A minibinder against an actinomycete 3-oxoacyl-[acyl-carrier protein] reductase

A leucine on one helix of the target, 3-oxoacyl-[acyl-carrier protein] reductase from Actinomycetes, lay at the heart of a largely hydrophobic site bordered by a β-strand. The starting design was a 68-residue minibinder. All structures and effects of sequence changes here were inferred by computation, not measured.

Target sequence: MVNNAGIFPAGPTADTLESDFDATFNTNVKVPYFLVAELAPLMVAHGGGSIINVTTMVAEFCMAGMALYGASKAALVLLTKSWAAEFGAQGVRVNAVSPGPTQTEGTAVFGDEAIAQLVSTVPAGRSAQPEEIADAIVYLATERSSFVQGAILPVDGGRIAV

Starting binder: GDSDDDAPKTVTLFPDGTLTVEEDDDDEDLLPNTLTINTSPDTVLTPEALEQLKELVREGPPHIIIRN

Predicted complex (target, then binder):
Amino acid sequence: MVNNAGIFPAGPTADTLESDFDATFNTNVKVPYFLVAELAPLMVAHGGGSIINVTTMVAEFCMAGMALYGASKAALVLLTKSWAAEFGAQGVRVNAVSPGPTQTEGTAVFGDEAIAQLVSTVPAGRSAQPEEIADAIVYLATERSSFVQGAILPVDGGRIAV
Amino acid sequence: GDSDDDAPKTVTLFPDGTLTVEEDDDDEDLLPNTLTINTSPDTVLTPEALEQLKELVREGPPHIIIRN
């Protein structure tokens, strides 16, 4: 797992290493693809269930330096919707949460000024706690969301709305 | 289903194609019958890792979370 923001494959497109490209698409696209390919049929055989993917707000709008990461997560957004269409009639729901800035060990290494700039455009005026992302995942996993299919649920304090 | 199979589980996939399974019997933040799969940039889905994952899913977790 890419375990914090200090290790993000970011920068000018011209500086992109093929190895960073391959690693990014491997973790964000290829591995999820084949996990679903192998596991979703078994879930159907067991009477259904739910799959929750984790995307990001930058899959829906871009920032300079985020082309590789944003593109890989945008692919996962479309895959989420495609899998919802494929498995929905068979009792498997497929959705995603789309986090904004979240207080993690990775974001703590940026320092206070960088974090303040990151959250300055968030209507809620702060980053999320990890528990706030987890709560959205629980909602999508339970019967409270029984008619939610192919949704990309923003959990970003309003950031994508503005 | 089986009571031991109801506990939330976290699977971590490693670059060498191995995996670990952690059972979180006391984790009140996760739903019963939930399988969380953590991936990394160098994750390799070997036939052996996939068969272990399939066995966990055959035991009945209806909720799969893919984290990357």

That leucine was the target's Leu35, against which the binder packed Ile37, Leu45 and Ile66. The binder's helix lay over target Glu38, Leu39 and Leu42, and its last strand paired with target Ser50 and Ile52. Each step made substitutions in the current lead, the best binder so far, and was compared with it.

The first step, Leu45Tyr, was predicted to leave the binder holding the target less tightly. The loop leucine had packed against target Val31, Phe34 and Leu35, whereas the tyrosine could not be placed reliably. A larger ring with a polar tip may fit this greasy patch poorly. The starting design remained the lead.

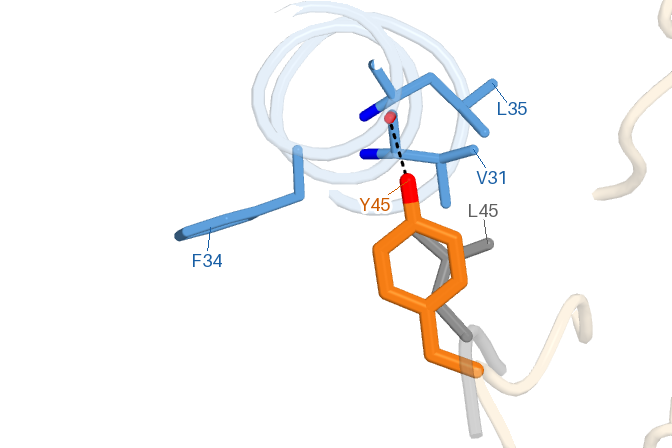
Leu45Tyr beside target Val31, Phe34 and Leu35, with the old side chain gray, the new one orange and target residues blue. Throughout, dashed lines are the polar contacts of just the one model drawn; only those that persist from model to model count as bonds in the text.

With Pro41Tyr, the predicted grip tightened, giving a new lead. Like the proline, the tyrosine rested on target Ala23, but it traded a backbone hydrogen bond to target Asn26 for a hydrogen bond to target Asp20. The binder's Asp42 also replaced its Thr39 and Ser40 in bonding to target Thr27, so the gain may have reflected resettling of the whole loop.

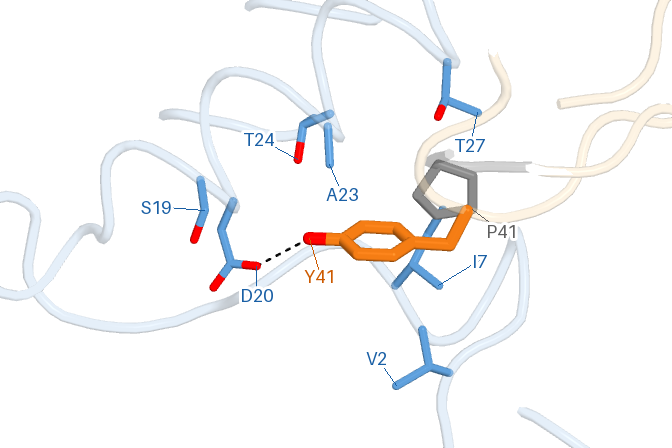
Pro41Tyr near target Asp20, Ala23 and Thr27.

The Ile37Trp/Leu45Glu variant was expected to bind far worse and was dropped. Both original residues had touched target Leu35, and neither replacement had a dependable modelled position. Bulk on the strand or charge against the hydrophobic patch could have been responsible.

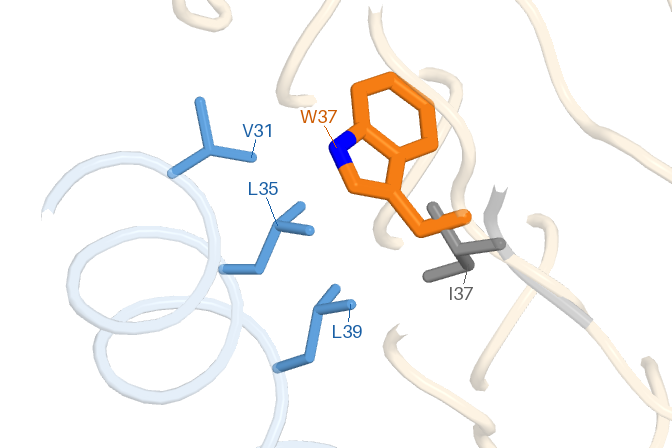
Ile37Trp near target Val31, Leu35 and Leu39.

Ser40Glu improved the computed affinity and was kept. The loop serine had only grazed target Thr27, and the glutamate merely brushed target Asn3 and Thr27. Nearby, binder Thr39 gained packing on target Thr27 and Val31, while binder Thr43 lost Val31. Any benefit may have been indirect.

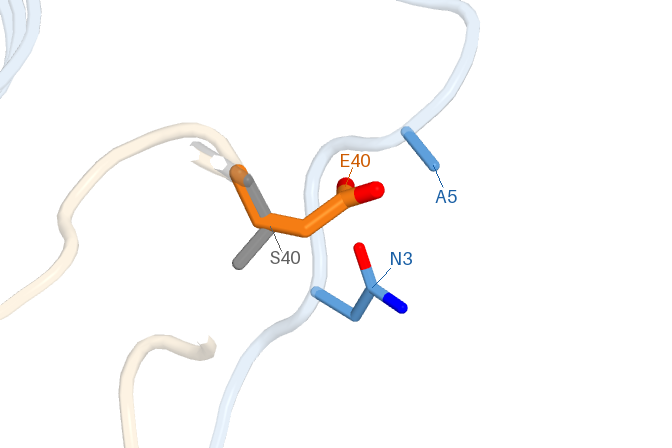
Ser40Glu near target Asn3 and Ala5.

Lys54Arg, in the binder's helix, was predicted to be neutral and was not kept. Arginine, also long and positive, preserved the salt bridge to target Glu38 and the packing on target Leu42.

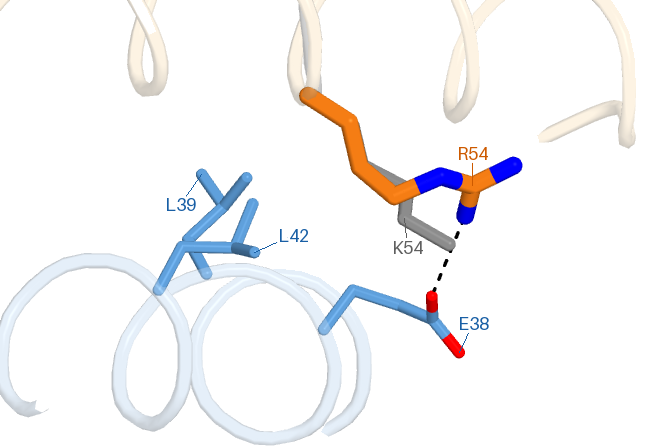
Lys54Arg beside target Glu38, Leu39 and Leu42.

Lys54Phe left the modelled binding just as tight, and lysine stayed. The salt bridge vanished, but the ring lay against target Glu38, Leu39 and Leu42. Hydrophobic contact could apparently stand in for the charge pair.

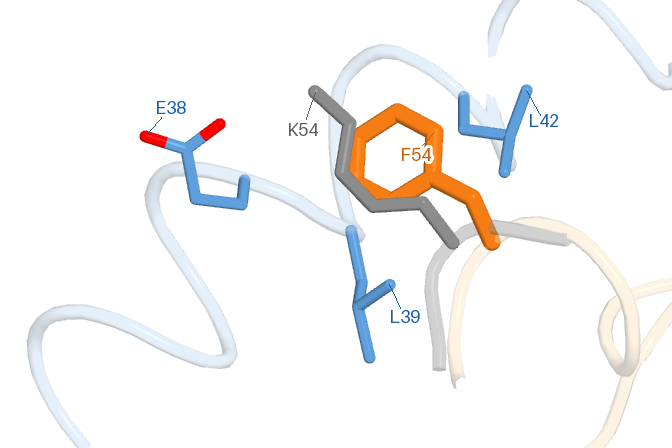
Lys54Phe against target Glu38, Leu39 and Leu42.

The modelled grip of the Pro62Arg/His63Asn variant tightened, and it became the current lead. At the entry to the binder's last strand, arginine retained proline's backbone bond to target Ser50. Asparagine still packed on target Ala141 but lost histidine's hydrogen bonds to Ser50 and the Ala141 backbone. These contacts did not explain the gain.

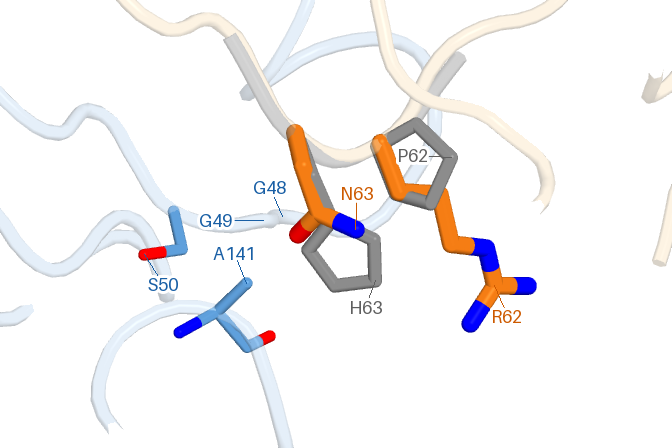
Pro62Arg/His63Asn near target Gly48, Gly49, Ser50 and Ala141.

The Leu45Ile/Lys54Thr variant was predicted to bind worse and was discarded. Isoleucine, which branches closer to the backbone, barely reached target Phe34 and Leu35, where leucine had packed. Threonine kept contact with target Leu42 but reduced the Glu38 salt bridge to a hydrogen bond. Either change could have mattered.

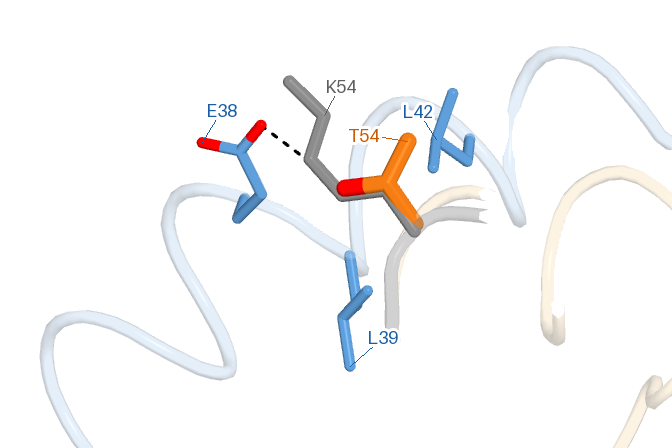
Lys54Thr beside target Glu38, Leu39 and Leu42.

Computed affinity rose with Leu31Pro/Thr39Ile/Arg67Thr, and all three were carried forward. In the binder's loop, Pro31 met target Ala141 and Thr142, whereas leucine had met Val138. On its strands, Ile39 added target Pro32 to threonine's contacts with Thr27 and Val31, and Thr67 kept arginine's contact with target Val54. Replacing a hydroxyl with hydrocarbon plausibly suited Val31 and Pro32, but no substitution was tested alone.

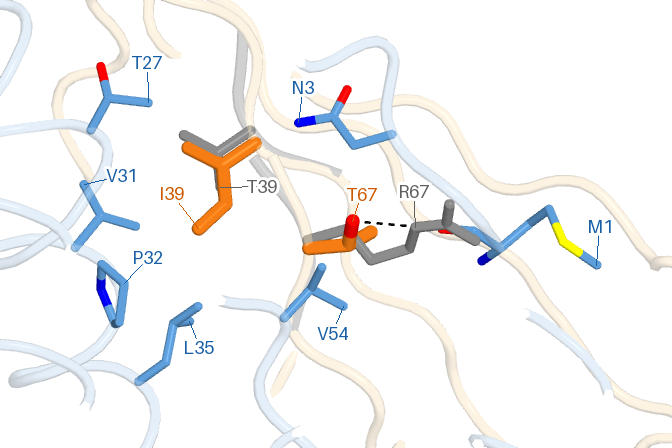
Thr39Ile and Arg67Thr near target Thr27, Val31, Pro32 and Val54.

Leu50Asn/Ile66Phe was predicted to be detrimental and was rejected. The helix leucine had leaned on target Glu38, which the polar asparagine scarcely touched. Phenylalanine kept the strand's backbone bonds and its contact with target Leu35, but exchanged target Pro32 for Val36 and Ile51. Binder Leu45 also lost target Phe34, suggesting that the pair disturbed the central packing.

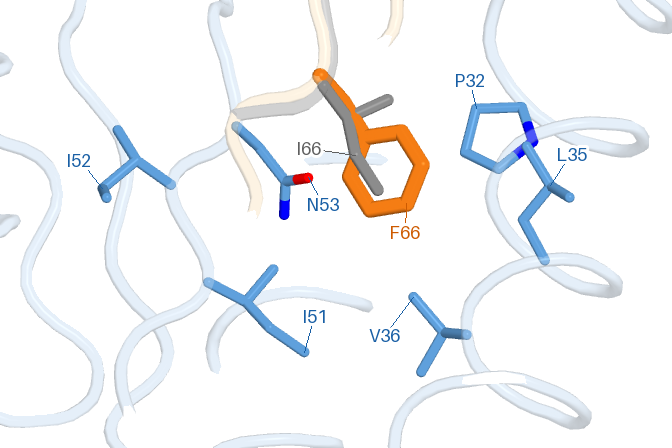
Ile66Phe among target Pro32, Leu35, Val36 and Ile51.

Val44Thr was expected to leave the binder holding on equally well and was not adopted. The loop valine had no consistent target contact, and the similarly sized threonine only skimmed target Asn26.

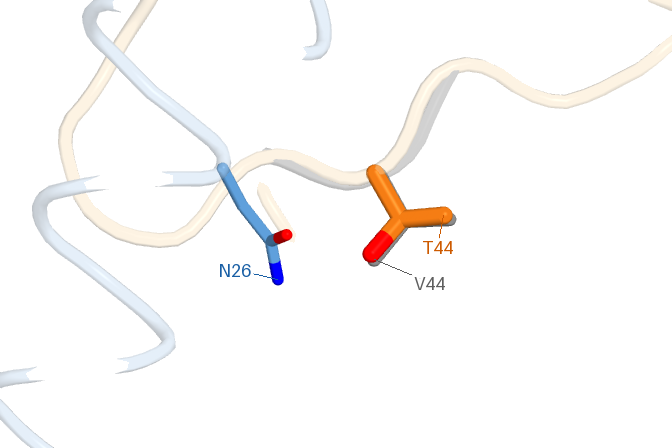
Val44Thr near target Asn26.

With Asp5Pro/Pro61Thr, the predicted grip tightened, and this variant took the lead. Neither original loop residue had steadily touched the target, nor did Pro5, and Thr61 just brushed target Met43 and His46. However, binder Leu53 and Lys54 gained packing on target Leu39, so the helix may have seated better.

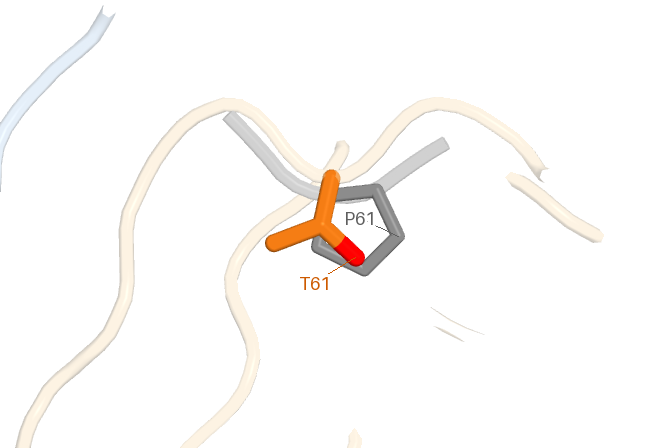
Pro61Thr, with no target residue close enough to be drawn.

The Arg62Ser/Ile65Lys variant was expected to bind worse and was set aside. Serine kept the backbone bond to target Ser50 but lost a hydrogen bond that arginine had by then formed to the target's His46 backbone. Isoleucine had packed on target Ile52 and Ile137, while lysine reached only Ile137. A charge between those nonpolar residues was a plausible cost.

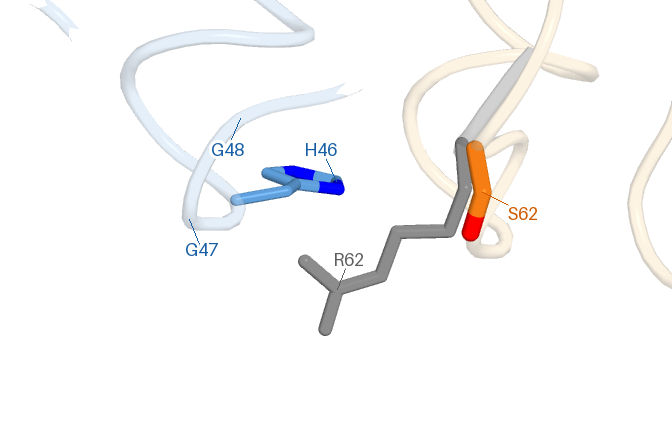
Arg62Ser near target His46, Gly47 and Gly48.

In silico, Leu53Ile was on par with the current lead, which stood. From the binder's helix, both isomers packed on target Leu39, which seemed indifferent to their branching.

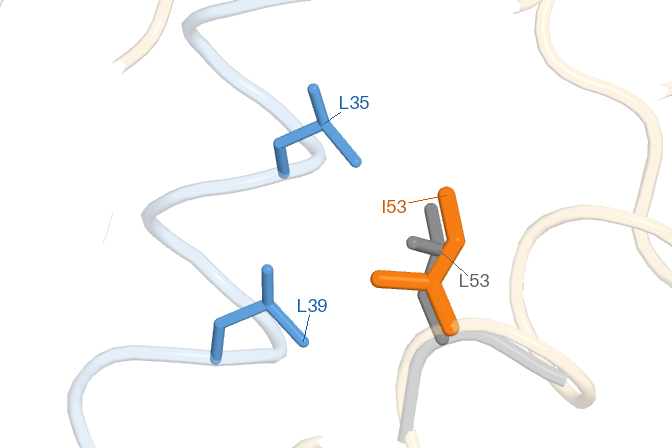
Leu53Ile near target Leu35 and Leu39.

Leu13Tyr, on the binder's first strand, was predicted to weaken binding and was dropped. Leucine had packed on target Leu35, but tyrosine hardly touched it, despite contacts gained elsewhere. A compact aliphatic side chain apparently fitted better.

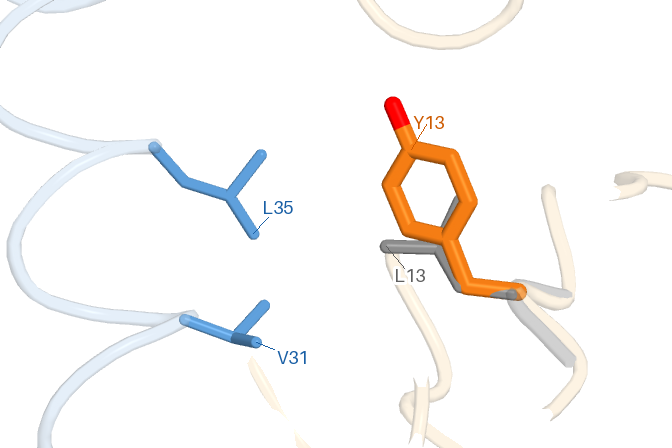
Leu13Tyr near target Val31 and Leu35.

Arg62His left the predicted binding as tight as before, and arginine stayed. Histidine lost the bond to the target's His46 backbone but kept the backbone pairing with target Ser50. The His46 bond thus looked dispensable, pointing toward Ile65Lys as the cause of the earlier paired loss.

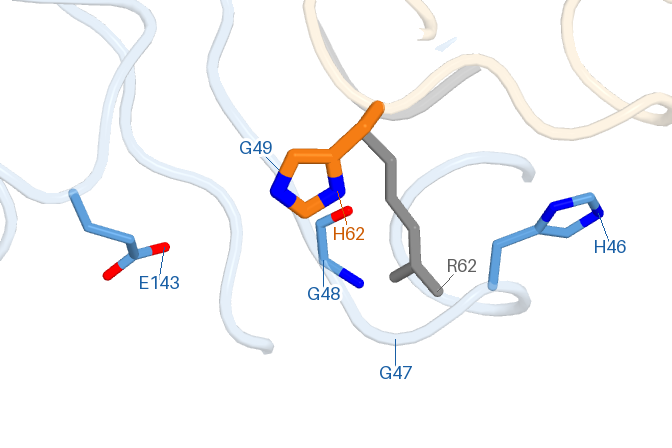
Arg62His near target His46, Gly47, Gly48 and Gly49.

With Tyr41Pro/Arg62Ser, the modelled grip neither tightened nor loosened, and the lead was unchanged. Serine again kept only the Ser50 bond, strengthening the suspicion of Ile65Lys. Proline gave up tyrosine's contacts with target Pro9, Asp20 and Ala23 for Ala5 and Gly6, while binder Asp29 and Leu30 gained target Val138. Tyrosine's earlier advantage therefore seemed to depend on context.

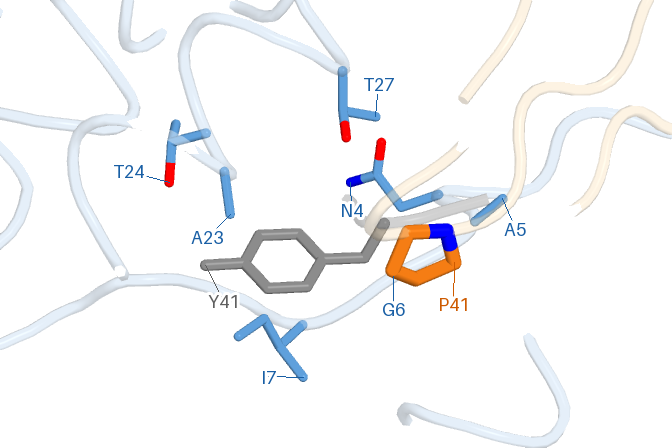
Tyr41Pro near target Ala5, Gly6 and Ala23.

The best design overall carried Asp5Pro/Leu31Pro/Thr39Ile/Ser40Glu/Pro41Tyr/Pro61Thr/Pro62Arg/His63Asn/Arg67Thr. It was predicted to bind far better than the start, with a confidently modelled interface in which binder Glu40 now hydrogen-bonded to target Asn4.

Final binder: GDSDPDAPKTVTLFPDGTLTVEEDDDDEDLPPNTLTINIEYDTVLTPEALEQLKELVREGTRNIIITN

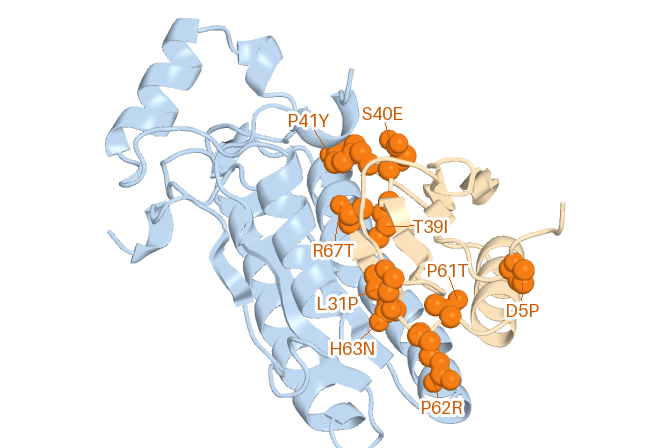
The final complex, with the target pale blue, the binder pale orange and side chains that differ from the start as orange spheres.

For this target, the predictions favored aliphatic side chains around its Leu35 and the neighboring Val31, Pro32 and Phe34: binder Leu13, Ile37, Ile39, Leu45 and Ile66. They also favored a strand paired with target Ser50, Ile52 and Val54, with binder Ile64 covering target Leu39 and Met43 and Ile65 covering target Ile52 and Ile137. The binder's helix suited nonpolar residues at 50, 53 and 57 and a long or aromatic one at 54. In the loops, glutamate was favored at 40, tyrosine helped at 41 in one setting, and 44 and 62 were tolerant. The predictions argued against tyrosine at binder positions 13 and 45 and, less certainly because those substitutions came in pairs, against large rings at 37 and 66, charge at 45 and 65, isoleucine at 45, and short polar residues at 50 and 54.